Fitting a minibinder to a strand edge and a helical face

How can a small protein satisfy the backbone hydrogen-bonding groups along an exposed strand while also covering the greasy side chains of the helix beside it? That is the problem posed by this site on a DUF1876 domain-containing protein, where charged residues border the nonpolar surface.

The target sequence: MAMKALLEWHIDLGFQEIGHRDTRTAVSLRLPDNTELHAEGHARKHPDDPRQTQVGEELAAARALNELARQLLAKAADDIEHATHIPAHPTM

The starting binder, 93 residues long: DLLTEAELYALALLRILIGVRKILRNKKKDPNHISFTLKFDSGFSFSDFMDDLYKEFKKNKKEIDPEIVKMIKKFFRKYGYDVDDEEEEEEES

The two are predicted to dock like this:
Amino acid sequence: MAMKALLEWHIDLGFQEIGHRDTRTAVSLRLPDNTELHAEGHARKHPDDPRQTQVGEELAAARALNELARQLLAKAADDIEHATHIPAHPTM
Amino acid sequence: DLLTEAELYALALLRILIGVRKILRNKKKDPNHISFTLKFDSGFSFSDFMDDLYKEFKKNKKEIDPEIVKMIKKFFRKYGYDVDDEEEEEEES
Repeated sequence: MAMKALLEWHIDLGFQEIGHRDTRTAVSLRLPDNTELHAEGHARKHPDDPRQTQVGEELAAARALNELARQLLAKAADDIEHATHIPAHPTM
Repeated sequence: DLLTEAELYALALLRILIGVRKILRNKKKDPNHISFTLKFDSGFSFSDFMDDLYKEFKKNKKEIDPEIVKMIKKFFRKYGYDVDDEEEEEEES
């Protein structure tokens, strides 16, 4: 019987400007099985366009979330293969 | 058995991607940090949720790495969604 009452995923994004042209976003995700996934995204604004700060944060966040998405899909594929690949070593 | 682990990961993936715009709008409250929680309860309808995610995926897929889009499409195709649009057959010369 699976735990189907609540699924809670906790997502945190942190933003850091590096110098005056680079934005880095770090994302962390905690899944209900207590697995934590971490990803980073980076965006570089054009130095001649200071009005691009929000665009840099948007791009960095999107890139961090894209990398997190790759990790989630890899985890999903791994969990499927693990469920169908039973170890022969344990005698318990 | 409403959800498998693969379905949960697909939902997490799309929920996060759908939330990008809302996450950035809410950044004004904390300029350097945003956190949020996604919750599903026992009143959850899987098919309704998948339909909403599919629509949001189609709207946001151009902001997603094409390699990841291919992975997401495999999950949606598994549940009968049409993800082989003409846009996905663009050629680069």

All structures here are computed, and every verdict on binding is a prediction drawn from them, not a measurement.

At the outset, the binder's first helix lies against the target's Trp9, Leu65, Ala69 and Leu72, while binder residues 32 to 40 pair with the target's backbone from Leu7 to Phe15. Each candidate makes swaps in the running best, initially this design. Residues belong to the binder unless identified as the target's.

Do Tyr9→Ile, Leu24→Val and Lys27→Arg damage the interface? No, predicted binding holds, and the starting design stays. In the first helix, Ile9 gives up the target's Ala76 but reaches its Trp9 and Leu29, and Val24 adds its Glu57. Arg27, in the following loop, preserves the salt bridge to that glutamate. The binder shifts and loses nonpolar contacts at Ile16, Leu17 and Phe40, so gains and losses may cancel.

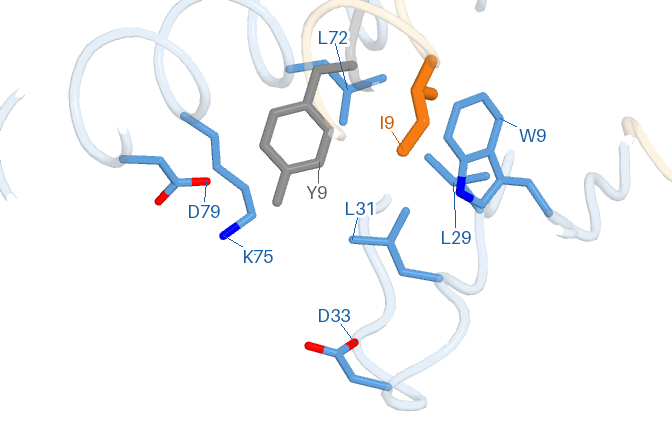
Tyr9→Ile near the target's Trp9, Leu29, Leu31 and Leu72, with the old side chain gray, the new one orange and target residues blue. The close-ups each come from a single predicted structure, whose polar contacts are dashed; the text follows the consensus of the predictions, so the two can differ.

Good or bad for binding: Tyr9→Leu, Pro31→Glu, Leu38→Val and Ile68→Asn? Good, by prediction, and this candidate becomes the running best. Leu9 trades the target's Leu31 and Ala76 for its Trp9 and Leu29. Val38 keeps its backbone pairing while its side chain moves from the target's Ile11 to Trp9. Asn68, in the third helix, meets the target's Ala62, where isoleucine had no lasting contact; Glu31 has none in its loop. Valine's preference for strands may help, but no swap is isolated.

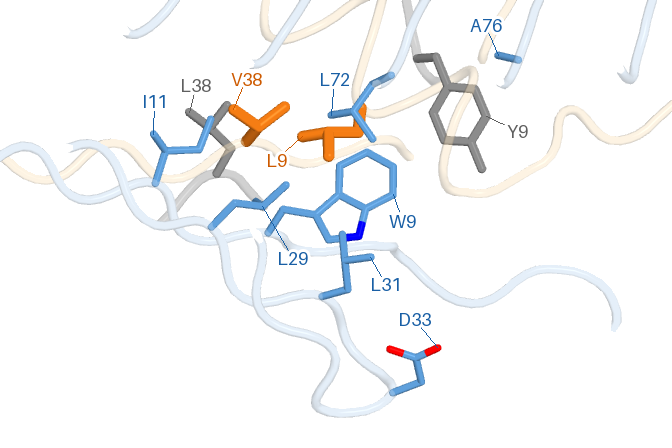
Tyr9→Leu and Leu38→Val among the target's Trp9, Ile11, Leu29, Leu31 and Leu72.

Does the variant with Glu5→Tyr and Glu7→Met show enhanced affinity over the running best? No, predicted affinity is diminished, and it is set aside. These first-helix glutamates lay against the target, Glu5 at Pro32 and Glu7 at Ala76 and Ile80. The variant cannot be placed reliably, so its contacts offer no explanation for the cost of replacing these charges.

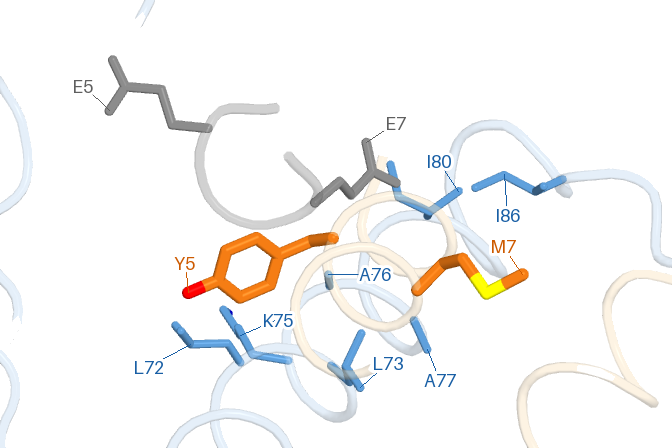
Glu5→Tyr and Glu7→Met, laid onto the earlier design's pose, near the target's Lys75, Ala76 and Ile80.

How does the candidate with Arg21→Lys and Lys39→Arg compare with the running best? It matches it closely in predicted affinity and is not kept. Lys21, in the first helix, loses arginine's salt bridge to the target's Glu58. On the strand, Arg39 stays against the target's Glu8 but leaves its Leu6, which now forms a backbone hydrogen bond with the binder's Phe40. The lost bridge may be worth little, or may be compensated.

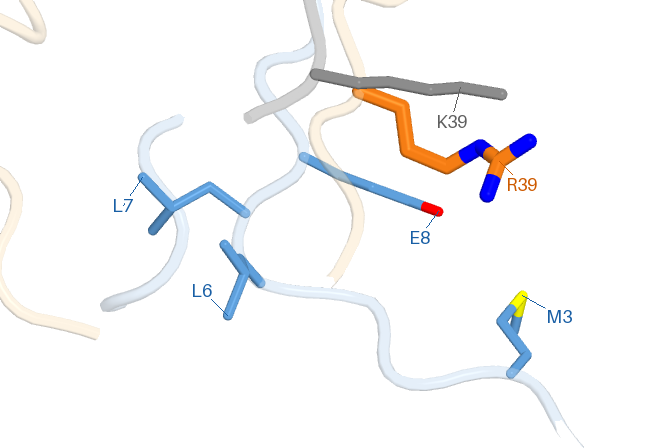
Lys39→Arg beside the target's Leu6, Leu7 and Glu8.

Is the interface harmed by Arg21→His and Arg25→Ala? No, binding likely holds in the prediction, and the running best stands. His21 replaces the salt bridge to the target's Glu58 with a hydrogen bond involving backbone. Ala25, a helical turn away, grazes the target's Gln54, whereas arginine had no regular partner. The bridge again looks dispensable, perhaps because water competes well for exposed charges.

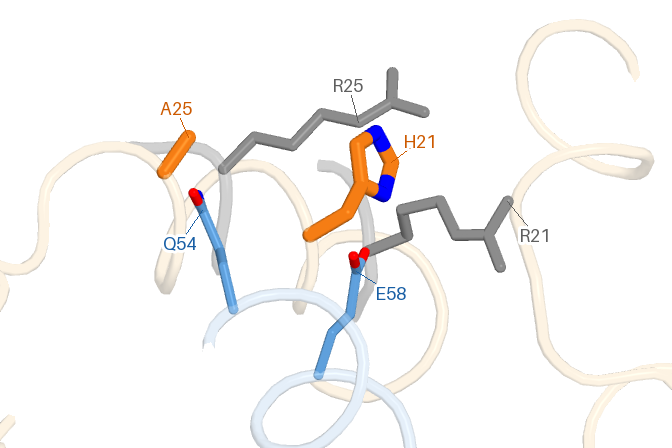
Arg21→His and Arg25→Ala near the target's Gln54 and Glu58.

Are Leu3→Met and Ala6→Ile good or bad for binding? Neither, as modelled, so they are dropped. Position 3, in the opening loop, stays clear of the target with either residue. The larger Ile6, in the first helix, turns a glancing contact with the target's Ala76 into a fuller one, while Thr37 loses its side-chain packing with the target's His10. Extra bulk at this edge appears to buy little.

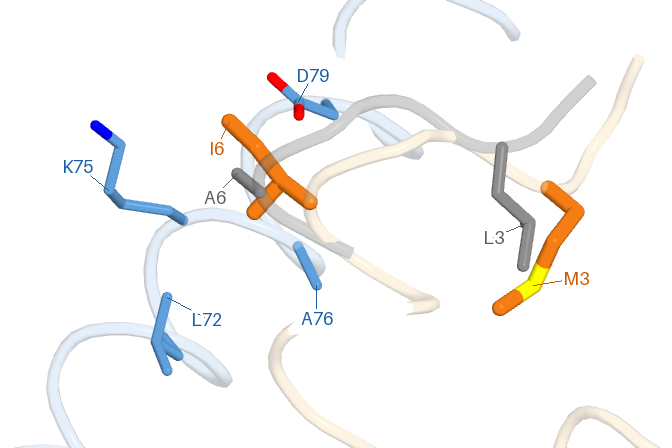
Ala6→Ile and Leu3→Met, with the target's Leu72, Lys75, Ala76 and Asp79.

Do Leu24→Phe and Glu67→Val enhance affinity? No, computed affinity is comparable, and neither is carried forward. Leu24 rested on the target's Glu58; the phenyl ring also reaches its Phe15, Glu57 and Ala61. Position 67, in the third helix, exchanges a faint contact with the target's Arg63 for one with Asn66. The ring covers more surface, but part of that surface is charged and may reward a hydrophobic group poorly.

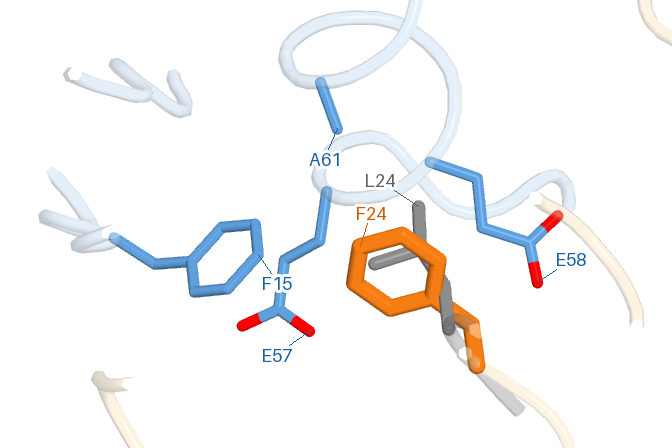
Leu24→Phe, with the old binder laid onto the new pose, beside the target's Phe15, Glu57, Glu58 and Ala61.

Where does the candidate with Arg21→Lys and Thr37→Val stand against the running best? The two are about level in predicted affinity, so the running best remains. Lys21 again forfeits the salt bridge and only brushes the target's Glu58. Valine resembles threonine in shape but lacks its hydroxyl, so this strand position still leans on the target's His10 while losing the hydrogen bond to it and the contact with its Glu8. That bond seems optional.

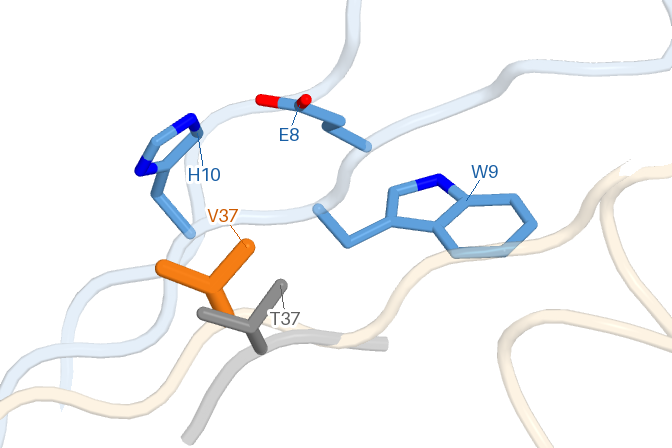
Thr37→Val opposite the target's Glu8, Trp9 and His10.

Would Glu5→Ile, Asn32→Lys and Asp65→Tyr damage the interface? No, they are predicted to benefit binding, and this is the new running best. Ile5 leaves the target's Pro32, and Lys32 retains the backbone hydrogen bond to its Phe15. In the loop before the third helix, Asp65 only skimmed the target's Leu59; Tyr65 lies against its Glu58 and Ala62 and hydrogen-bonds to the glutamate.

The binder shifts, adding hydrogen bonds from Glu67 to the target's Asn66 and from Asn68 to the backbone of its Ala62. Replacing a negative charge near an acidic patch with a hydrogen-bond donor is a plausible cause, though the swaps come together.

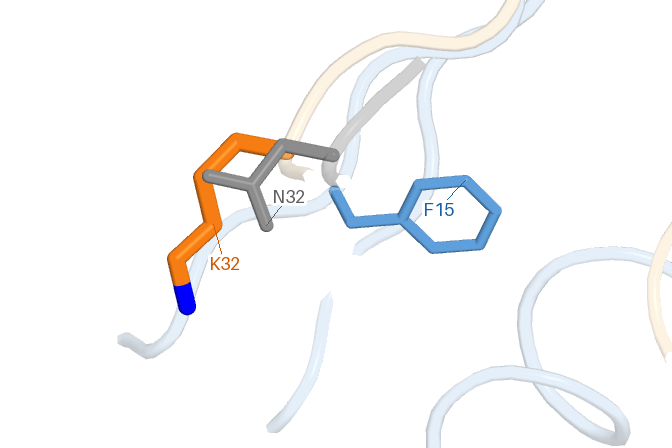
Asn32→Lys beside the target's Phe15.

Good or bad for binding: Val38→Leu and Asn68→Ile? Bad, the prediction says, and both are discarded. Leu38 keeps the backbone pairing and the target's Ile11 but loses side-chain contact with its Trp9. Ile68 touches the target's Leu65 and Asn66, yet its side chain cannot reproduce asparagine's hydrogen bonds to the target's Ala62 backbone and Asn66. The binder moves, and Tyr65 loses its hydrogen bond too. Undoing these earlier swaps supports them as a pair, without separating their contributions.

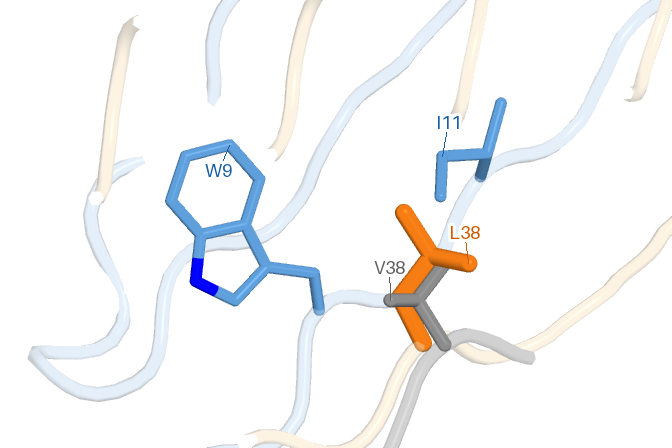
Val38→Leu against the target's Trp9 and Ile11.

Is affinity enhanced by Leu13→Phe, Arg25→Asp, Phe36→Leu and Phe40→Asn? No, predicted affinity is greatly diminished, and the candidate is dropped. Leu13, in the first helix, sat against the target's Ala69 and Leu72, Phe36 covered its Ile11, and Phe40 its Leu7 and Trp9. Arg25 was marginal, just reaching the target's Gln54. No dependable binding arrangement emerges, so one can only infer that remodelling several nonpolar contacts at once spoils the fit.

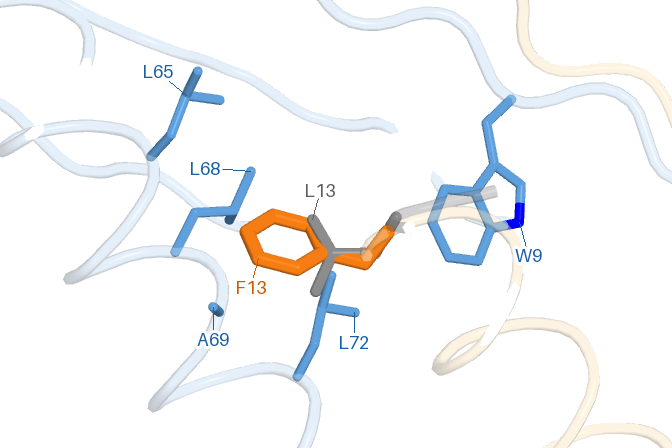
Leu13→Phe among the target's Trp9, Leu65, Leu68, Ala69 and Leu72.

How does the candidate with Leu8→Met, Val38→Met, Met71→Leu and Phe75→Leu compare with the running best? It falls short in predicted affinity and is not adopted. Met8, in the first helix, still meets the target's Trp9. Met38 retains its backbone bond but loses valine's packing with the target's Trp9 and Ile11. In the third helix, both new leucines contact the target's Leu73, and neither keeps its Ala69. The binder shifts and Tyr65's hydrogen bond disappears. Poorer coverage of both strand and helix may explain the decline.

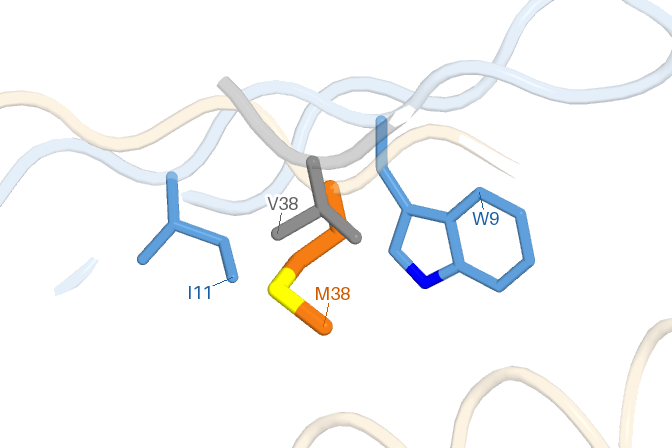
Val38→Met by the target's Trp9 and Ile11.

Do Lys29→Asp, Phe36→Tyr and Tyr65→Phe hurt the interface? Yes, modelled binding suffers, so the running best is unchanged. Asp29, in a loop, loses lysine's slight contact with the target's Glu57. Tyr36 still pairs through its backbone, but its ring leaves the target's Ile11, as does Val38. Phe65 stays against the target's Glu58 and Ala62 without the hydrogen bond. Adding a hydroxyl in nonpolar surroundings and removing one beside a carboxylate could each be costly.

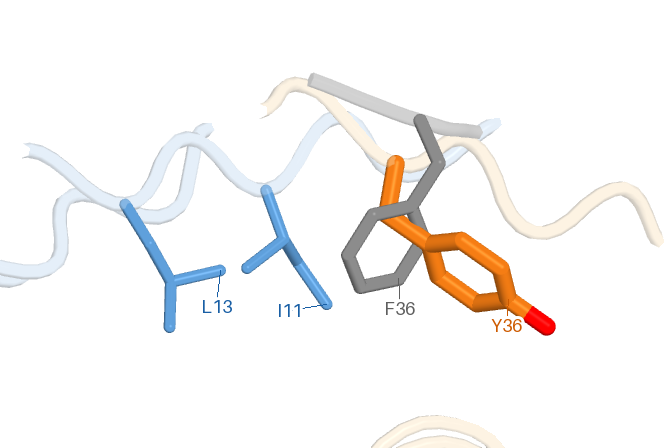
Phe36→Tyr near the target's Ile11 and Leu13.

Are Leu9→Tyr and His33→Arg good or bad for binding? Good, as computed, and they enter the running best. The restored Tyr9 keeps the target's Leu31 and Leu72 while giving up its Leu29 and Leu37. On the strand, Arg33 replaces histidine's hydrogen bond and packing against the target's Asp12 with a salt bridge. A dependable positive charge suits an aspartate and may be the source of the gain; position 9 has now changed in both directions within improved candidates.

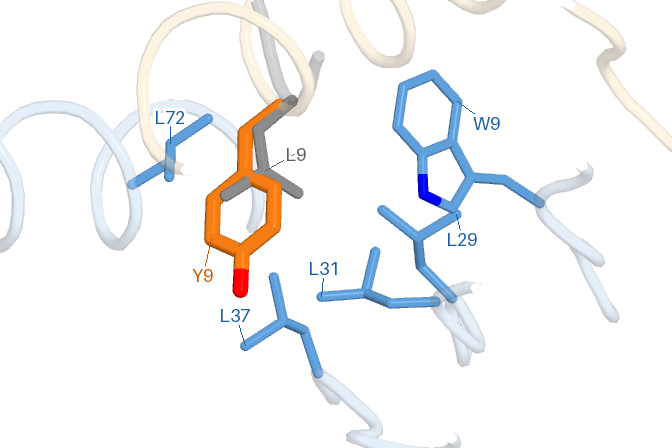
Leu9→Tyr among the target's Trp9, Leu29, Leu31, Leu37 and Leu72.

Does the variant with Asp1→Ser and Leu13→Ile show enhanced affinity? Yes, predicted affinity is enhanced, and it takes over as the running best. Neither terminal residue engages the target. Ile13 keeps the target's Ala69 and Leu72 but leaves its Leu68, while Thr37 exchanges its hydrogen bond to the target's His10 for simple packing. These contacts do not explain the gain; a subtler fit or the removed negative charge might.

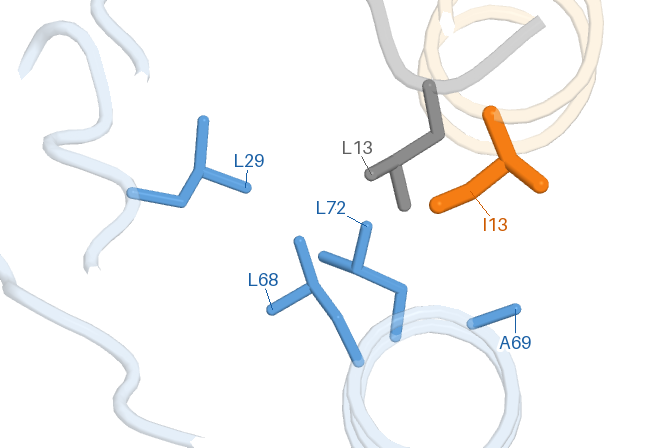
Leu13→Ile near the target's Leu29, Leu68, Ala69 and Leu72.

How does the candidate with Ala6→Gly, Leu17→Met, Lys27→Arg and Met71→Phe compare with the running best? It falls far short in predicted affinity and is set aside. Gly6 remains peripheral, near the target's Ala76. Met17 adds the target's Asn66 to its Leu65, and Arg27 keeps the bridge to its Glu57 but leaves its Phe15. Phe71 extends from the target's Ala69 to Leu73, which Phe75 loses. These modest changes hardly account for so large a drop, although glycine may destabilize the first helix and the new ring may crowd the third.

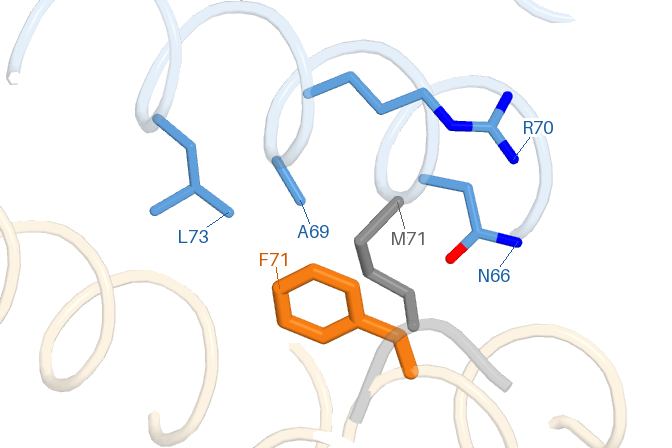
Met71→Phe beside the target's Asn66, Ala69, Arg70 and Leu73.

The best design overall is the candidate that introduced Asp1→Ser and Leu13→Ile, with a confidently modelled interface and far better predicted binding than the start. It also carries Glu5→Ile, Pro31→Glu, Asn32→Lys, His33→Arg, Leu38→Val, Asp65→Tyr and Ile68→Asn, with tyrosine back at position 9.

Its sequence: SLLTIAELYALAILRILIGVRKILRNKKKDEKRISFTVKFDSGFSFSDFMDDLYKEFKKNKKEIYPENVKMIKKFFRKYGYDVDDEEEEEEES

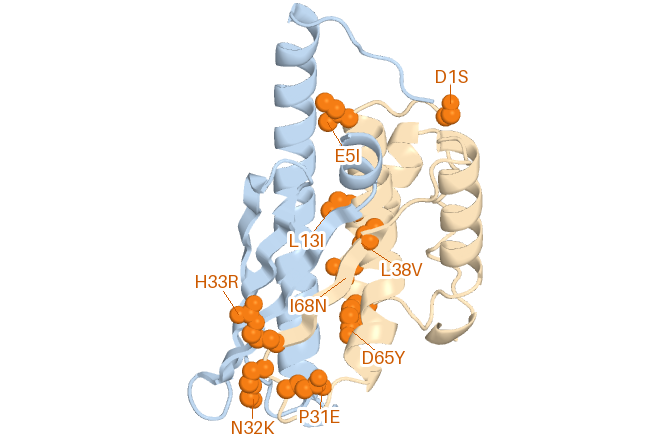
The whole final complex, with the target pale blue, the binder pale orange and side chains that differ from the start as orange spheres.

What, then, does this target want? The predictions favor backbone pairing through binder positions 32, 34, 36, 38 and 40, with nonpolar Phe36 and compact Val38 over the target's Ile11. They favor a hydrophobic first helix: Leu8, Tyr9 and Ala12 around the target's Trp9, Ile13 against its Ala69 and Leu72, and Ile16, Leu17 and Val20 over its Leu65. Met71 and Phe75 extend this cover to the target's Ala69 and Leu73.

Around that core, they favor hydrogen-bonding side chains, with Tyr65 facing the target's Glu58 and Asn68 its Ala62 and Asn66. Lys27 and Glu67 complement the target's Glu57 and Arg63. Arg33 arrives with an improvement, although its salt bridge is not evident in the final model.

The predictions discourage longer side chains at 38, replacing Phe36, stripping the polar groups from 65 and 68, phenylalanine at 13 or 71, and replacing Glu5 and Glu7 together, though each warning rests on combined swaps. Extra bulk at 6 or 24 brings no predicted gain.